Substitutions in a nanobody against a Ferrimonas CBS domain-containing protein

The surface this nanobody covers on its target, a CBS domain-containing protein from Ferrimonas, combines one face of a helix with neighbouring loops and short stretches of strand. Nothing here is measured in a lab: both the structures and the outcomes are computed.

Target: MTRFQKVADYMHPPKVVLAPTQTITDALAIMQQSQAGWAPVVDSRNQLVGVLTEHDLLIDLWCCDYRPSMDLTVQELMQQQVVALSPRDLIRDLAEQICIDVEQVYPTSVMGRATALCSLSLKERVRQSKPAKPHQYPVVENGQLVGTMSRHDLLRALSPLYGESVAKAS

Starting nanobody: QVQLQESGGGLVQPGGSLRLSCAASGTISRNSYLGWYRQAPGKERELVASILGDTYINYAESVEGRFTISRDNVKNTLYLQMNSLKPEDTAMYYCRDFTDGSWGQGTQVTVSS

The predicted pose of the binder on its target:
């Protein structure tokens, strides 16, 4: 059953979507209106260009000593290296991709990371630090935003396995 | 820089309807993201509705199902169709271009019995 279920079967239409050129003030108004802590960013052709999160906003406030620029735009704060799903991705294959932190399970060389980080200012190192794995992911097809999917959606897709195990035991 | 001008406000009874318009000057292809804000007396401006291109539309919970945002790219005009108006909708309504942060001058909507 879960062998054939795809991201497309459980994803949601994009609800909160931002543009890279809009100000952070306007982006916050949209995100707060929908109580969203996460939003994909698309250009005028609906190409995914980034993701903006509450984490990004809080880090910027710390980096600017709580005196943010009023002209600051989404593209200046957004994460540009975004893990995206395909609507054709199989549900069963997603646990490693979106739930497992490979660096915690298979740590890379500490010296390699330390050497790369030493070339950056403290604020740059903070901005490049990775947050915990995201709870929401954009779904893209040919670069086009077509949906969103969360860890909750993944669990909803897989939850029958817990009930199926119970049914088999009966 | 885009200049914005709102119109269509007025006095209306509860349950009535109004259609607000926001005419934009200049080229609006860069203005693919537009919105309506409102400000009631003694309150801060709040976002009412937004539209990105023709695709992504958001509404405040308080107006969802009653208000409809739309745009006409040929006329460079943003609209807000307001139905089932309530006294709580009384406010000055502003359009805003999210790309360059331009505001219109506002149009008053008053809903009273």
């Amino acid at each position: 059953m879960t062998r054939f279920q795809k991201v497309a079967d459980y994803m949601h239409p994009p609800k909160v979507v931002l543009a890279p050129t809009q100000t952070i003030t306007d982006a916050l108004a949209i995100m707060q209106q929908s109580q969203a802590g996460w939003a994909p960013v698309v250009d005028s052709r609906n190409q995914l260009v980034g993701v903006l999160t509450e984490h990004d906003l809080l880090i910027d406030l710390w980096c600017c000593d709580y005196r943010p620029s009023m002209d600051l735009t989404v593209q200046e704060l957004m994460q540009q290296q975004v893990v995206a799903l395909s609507p054709r991705d199989l549900i069963r294959d997603l646990a490693e991709q979106i739930c497992i932190d490979v660096e915690q399970v298979y740590p890379t060389s500490v010296m390699g990371r330390a050497t790369a980080l030493c070339s950056l200012s403290l604020k740059e190192r903070v901005r490049q630090s990775k947050p915990a794995k995201p709870h929401q992911y954009p779904v893209v097809e040919n670069g086009q935003l077509v949906g969103t999917m969360s860890r909750h959606d993944l669990l909803r897709a897989l939850s029958p396995l817990y009930g199926e195990s119970v049914a088999k035991a009966s | 820089q885009v200049q914005l001008q709102e119109s269509g406000g007025g006095l209306v009874q509860p349950g009535g309807s109004l259609r607000l318009s926001c005419a934009a000057s200049g080229t609006i292809s860069r203005n693919s993201y537009l919105g309506w804000y409102r400000q009631a007396p003694g309150k801060e401006r709040e976002l009412v509705a937004s539209i990105l291109g023709d695709t992504y539309i958001n509404y405040a919970e308080s107006v969802e199902g009653r208000f409809t945002i739309s745009r006409d790219n040929v006329k460079n005009t943003l609209y807000l169709q307001m139905n089932s108006l309530k006294p709580e909708d009384t406010a000055m309504y502003y359009c805003r271009d999210f790309t360059d942060g331009s505001w219109g001058q506002g149009t008053q909507v008053t809903v009273s019995s």

Numbering runs sequentially along each chain, not by an antibody scheme. The target's helix presents D26, A29, I30 and Q33, the loop from P14 to T23 precedes it, and V42, S44 and N46 lie to one side. Each design is built from and compared with the reference, the best design so far, which is initially the starting nanobody.

1. Against the target, the F98->Y variant is predicted to perform worse than the reference. In CDR3, F98 rests against the target's D26 and I30. Tyrosine adds a hydroxyl that may be awkward to bury there, although the variant's placement is too uncertain to tell.

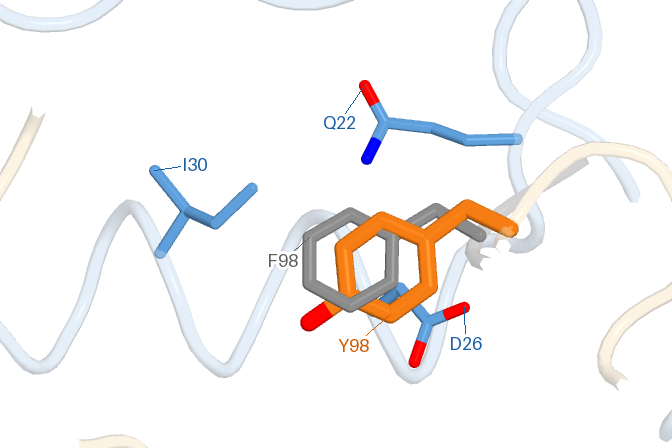
F98->Y is overlaid on the earlier pose near target Q22, D26 and I30, with the old side chain gray, the new one orange and target residues blue. Here and below, any dashes link polar atoms that lie close in one sampled model; the text goes by what most predictions agree on, which may be fewer bonds.

2. The Y33->H variant, modelled in complex with the target, is seemingly a weaker binder. Y33 in CDR1 hydrogen-bonds to the backbone of target V17 and lies against L18, A19, Q22 and I30. The shorter histidine may not reproduce these contacts, but no reliable pose emerges to check.

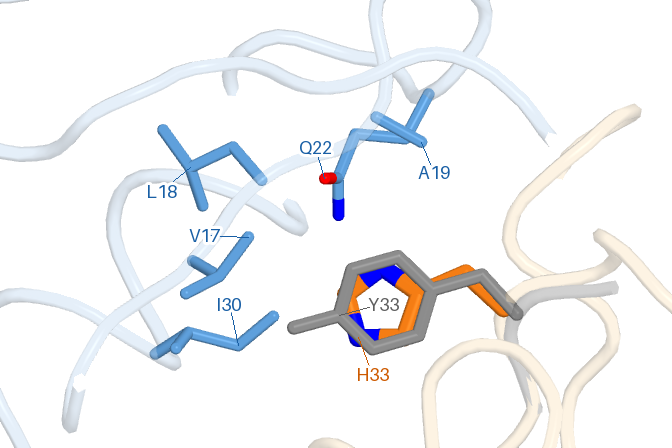
Y33->H is overlaid on the earlier pose near target V17, L18, A19, Q22 and I30.

3. Scoring of Y56->L places its predicted binding below the reference. Y56 in CDR2 contacts the target's P14, V17 and N46 and hydrogen-bonds to N46. Leucine has neither the flat ring nor the hydroxyl, a plausible reason why the variant cannot be placed with confidence.

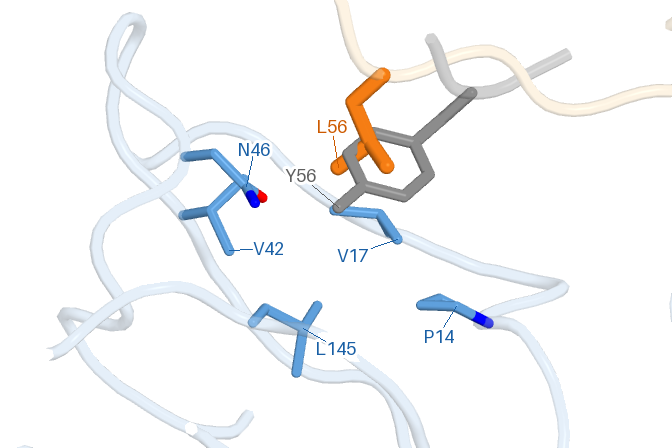
Y56->L is shown with target P14, V17, V42, N46 and L145.

4. The variant with N58->L and T99->K is expected to perform worse than the reference. N58 in CDR2 hydrogen-bonds to the backbone of target K15, which a leucine side chain cannot do, while T99 in CDR3 only grazes target T21. The new pose is uncertain, and either substitution could be responsible.

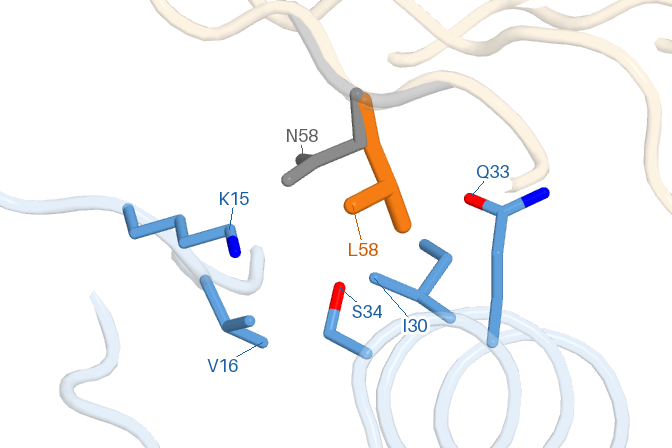
N58->L is overlaid on the earlier pose near target K15, V16, I30, Q33 and S34.

5. Modelled with N58->S and F98->H, the nanobody appears to bind more weakly. Serine may be too short to reach the backbone of target K15, and histidine puts a more polar ring beside target I30. Both explanations are tentative, since the model finds no dependable placement.

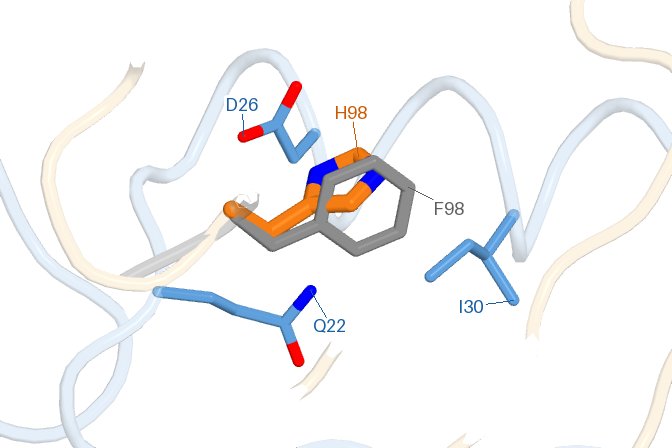
F98->H is overlaid on the earlier pose near target Q22, D26 and I30.

6. Scoring of G53->L puts its predicted binding far above the reference. The CDR2 glycine has no lasting contact with the target, whereas leucine lies against S44 and N46. The gain probably comes from covering unused surface, as even polar residues offer carbon atoms to pack against. This design becomes the reference.

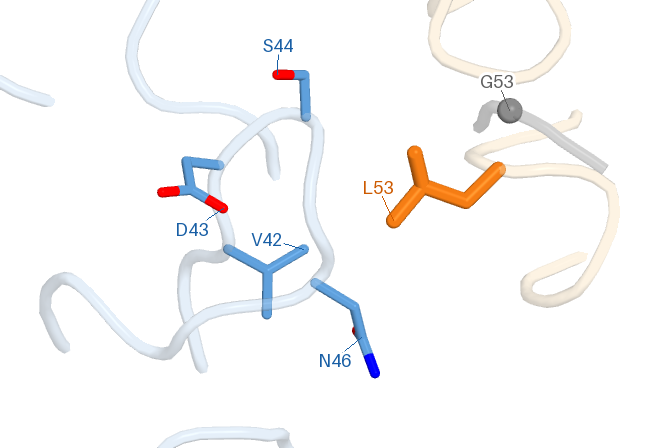
G53->L is shown with target V42, D43, S44 and N46.

7. The variant with L52->F and T55->I, both in CDR2, is predicted to outperform the reference. L52 contacts the target's V17 and L18, while the larger phenylalanine reaches A19 and V42, nonpolar partners well suited to a ring. Position 55 goes from no steady contact to brushing target N46. The contacts suggest a larger role for F52, but neither substitution is tested alone. Both are carried forward.

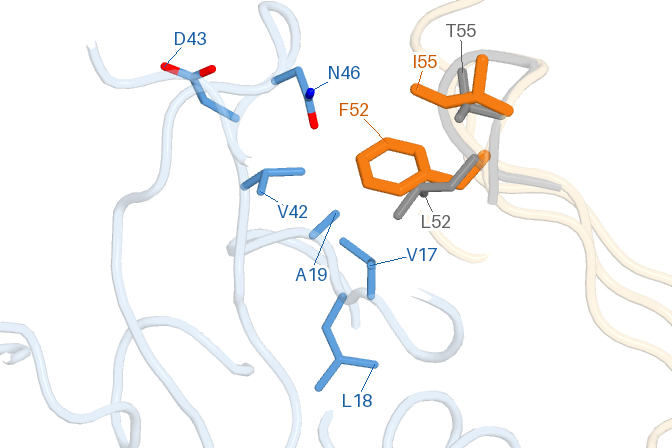
L52->F and T55->I are shown with target V17, L18, A19, V42, D43 and N46.

8. With R30->F and F98->Y, the modelled nanobody is seemingly a weaker binder. Position 30 in CDR1 only skims target S44, before and after. Y98 keeps the contacts with target D26 and I30 and adds Q22, but D26 loses its hydrogen bond from the nanobody's Y37 and its packing against R96. As in design 1, the hydroxyl is a suspect, perhaps disturbing the arrangement around D26, though R30->F may contribute.

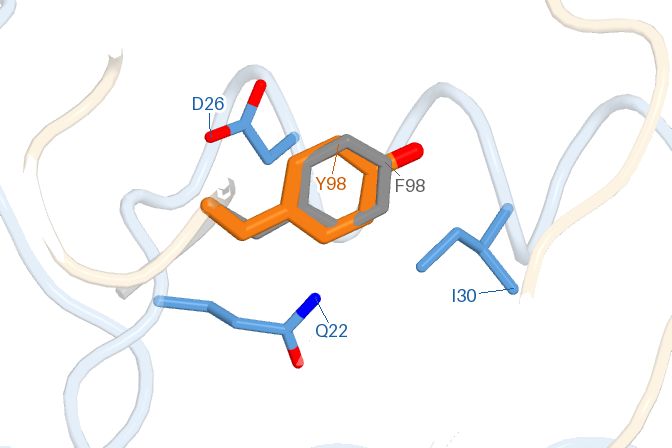
F98->Y is shown with target Q22, D26 and I30.

9. Scoring of S50->T with F52->S places predicted binding far below the reference. S50 in CDR2 lightly touches target I30, and threonine adds a methyl group there. Serine at 52 removes the ring that covers target A19 and V42. That looks the costlier change, but the substitutions come together and yield no trustworthy pose.

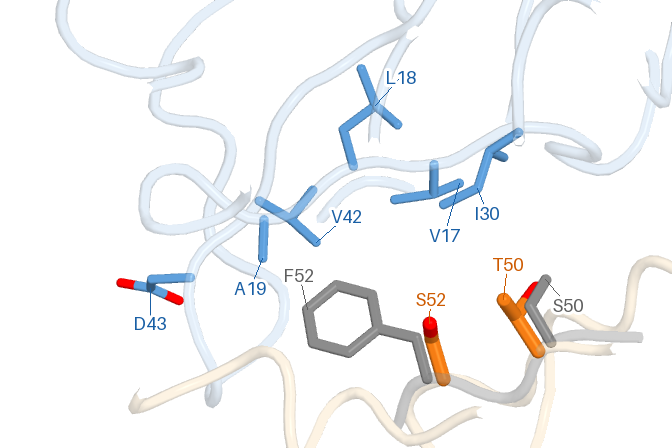
F52->S and S50->T are shown with target V17, L18, A19, I30, V42 and D43.

10. Against the target, the variant with Y33->S and T99->E is expected to perform better than the reference. Serine gives up the tyrosine's packing and its hydrogen bond to target V17, and only brushes A19 and Q22. Glutamate turns a glancing contact with target T21 into packing and a hydrogen bond. The nanobody's S50 now settles against target I30, and F98 forms a backbone-to-backbone hydrogen bond with target T23. Removing the ring may let neighbours move closer, which the bulkier histidine of design 2 might not allow, but the credit cannot be divided. Both substitutions enter the reference.

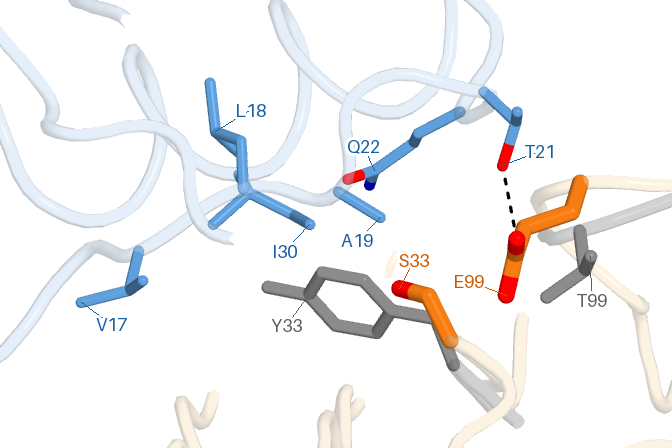
Y33->S and T99->E are shown with target V17, L18, A19, T21, Q22 and I30.

11. The variant with N58->I and F98->K is a much weaker binder in the model. Isoleucine cannot supply the hydrogen bond to the backbone of target K15, and lysine replaces a ring that now contacts target Q22, D26 and I30. The pose is too uncertain to show which matters more.

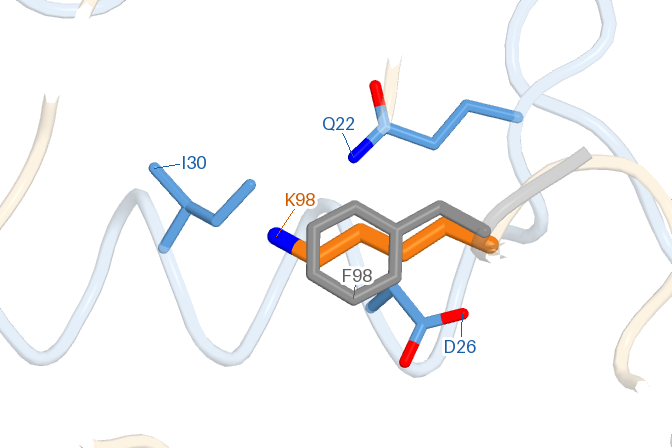
F98->K is overlaid on the earlier pose near target Q22, D26 and I30.

12. Scoring of F98->K alone also places predicted binding far below the reference. Lysine still contacts the target's Q22 and D26, but loses I30 and the backbone hydrogen bond with T23. The nanobody's S50 loses I30 too. A positive charge near an aspartate apparently cannot make up for the lost nonpolar cover on the helix.

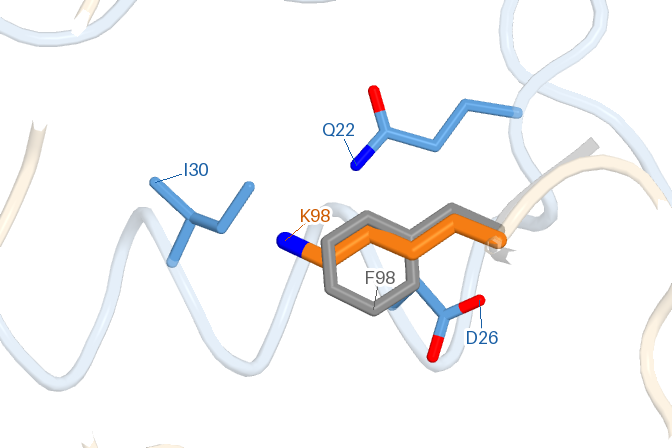
F98->K is shown with target Q22, D26 and I30.

13. The variant with F52->L and L53->R is predicted to perform far worse than the reference. F52 by now spans the target's V17, L18, A19 and V42, and leucine offers less surface. Arginine brings a long, charged side chain to where L53 meets target S44 and N46. Either could unsettle CDR2, and the variant has no reliable placement.

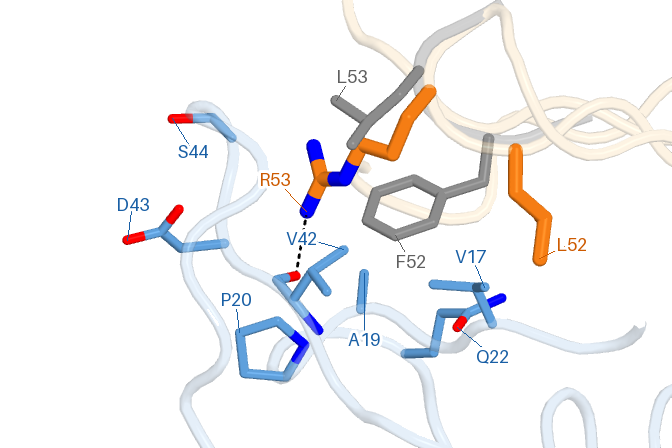
F52->L and L53->R are shown with target V17, A19, P20, Q22, V42, D43 and S44.

14. The E99->L variant, modelled in complex with the target, seems a weaker binder. Leucine loses the hydrogen bond to target T21 and merely grazes A19, T21 and Q22. Neighbouring F98 loses its Q22 contact and T23 hydrogen bond, while the nanobody's A60 gains packing against target Q33. Glutamate's bond to T21 may therefore help hold CDR3 in place.

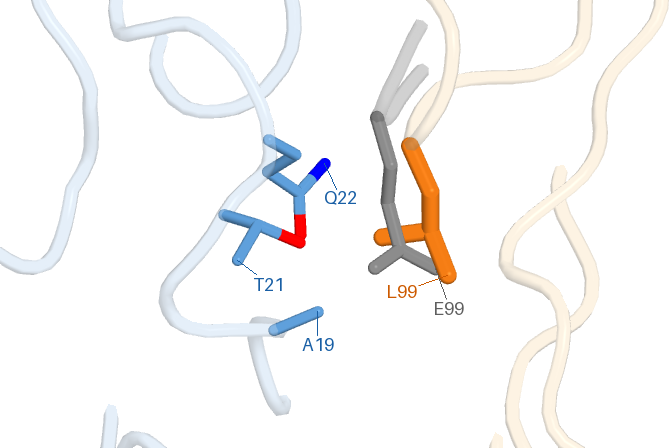
E99->L is shown with target A19, T21 and Q22.

15. Scoring of L53->E with Y59->V puts predicted binding far below the reference. The pose shifts: E53 leaves the target's S44 and N46 and just brushes T21, while position 59 in CDR2 loses its light touch on target Q33. The nanobody's N31, Y37 and F52 lose their respective contacts with target S44, D26 and V17. New hydrogen bonds from S33 to target Q22 and D26, and an F52 contact with Q22, apparently do not compensate. A charge at 53 may be the trigger, though it is not isolated.

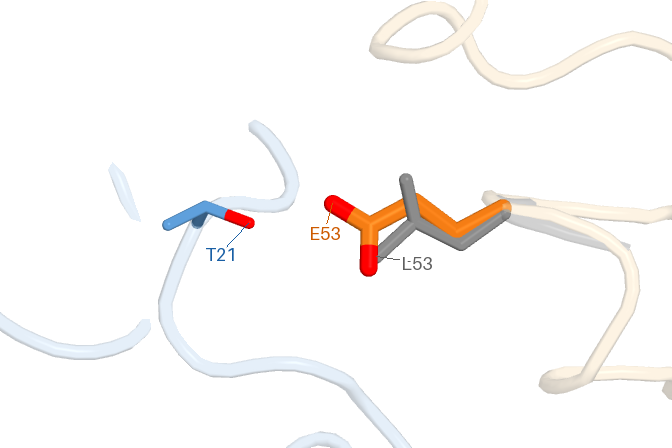
L53->E is shown near target T21, with the old binder laid onto the new pose.

16. The variant with L53->E and F98->N is expected to perform far worse than the reference. Two nonpolar side chains turn polar, one facing target S44 and N46, the other Q22, D26 and I30. No dependable pose results, which fits the earlier losses at both positions without separating them.

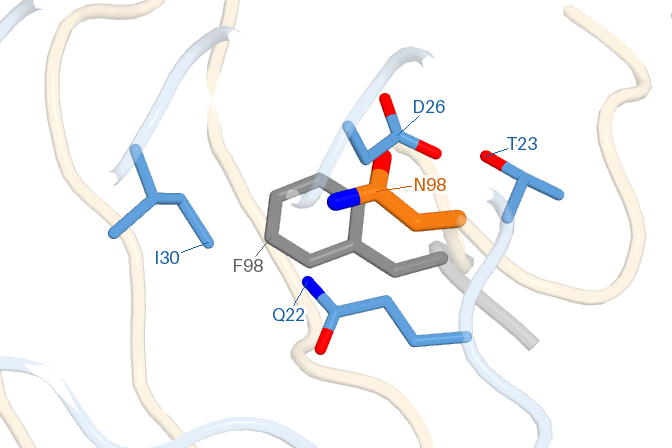
F98->N is overlaid on the earlier pose near target Q22, T23, D26 and I30.

Design 10 is the best overall, carrying Y33->S, L52->F, G53->L, T55->I and T99->E. It has a confidently modelled interface and is predicted to bind far better than the starting nanobody.

Final nanobody: QVQLQESGGGLVQPGGSLRLSCAASGTISRNSSLGWYRQAPGKERELVASIFLDIYINYAESVEGRFTISRDNVKNTLYLQMNSLKPEDTAMYYCRDFEDGSWGQGTQVTVSS

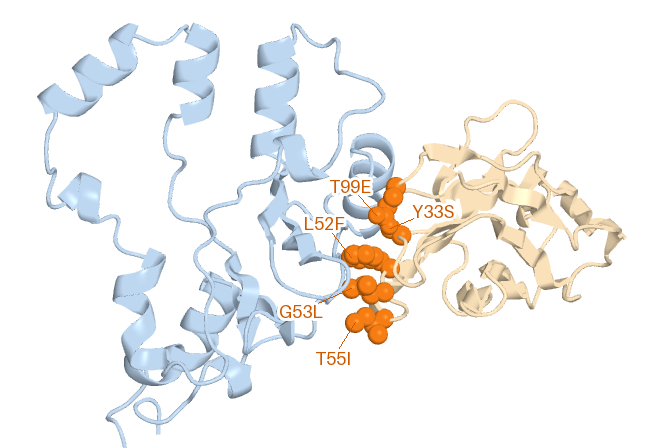
The whole final complex is shown with the target pale blue, the binder pale orange and the side chains that differ from the start as orange spheres.

For this target, the predictions favor nonpolar cover at three binder positions: phenylalanine at 52 over target V17, L18, A19 and V42, leucine at 53 against S44 and N46, and phenylalanine at 98 against Q22, D26 and I30. Around these, they favor hydrogen-bonding side chains: tyrosine at 56 for target N46, asparagine at 58 for the K15 backbone, and glutamate at 99 for T21, the last introduced alongside a small serine at 33. The final model also keeps the binder's Y37 and R96 bonded to target D26 and its framework L47 against the helix, though these are never substituted.

The predictions argue against a more polar residue at 98 and against leucine at 56 or 99. They also discourage a smaller side chain at 52, a charge at 53 and replacement of N58, although that evidence comes only from paired substitutions.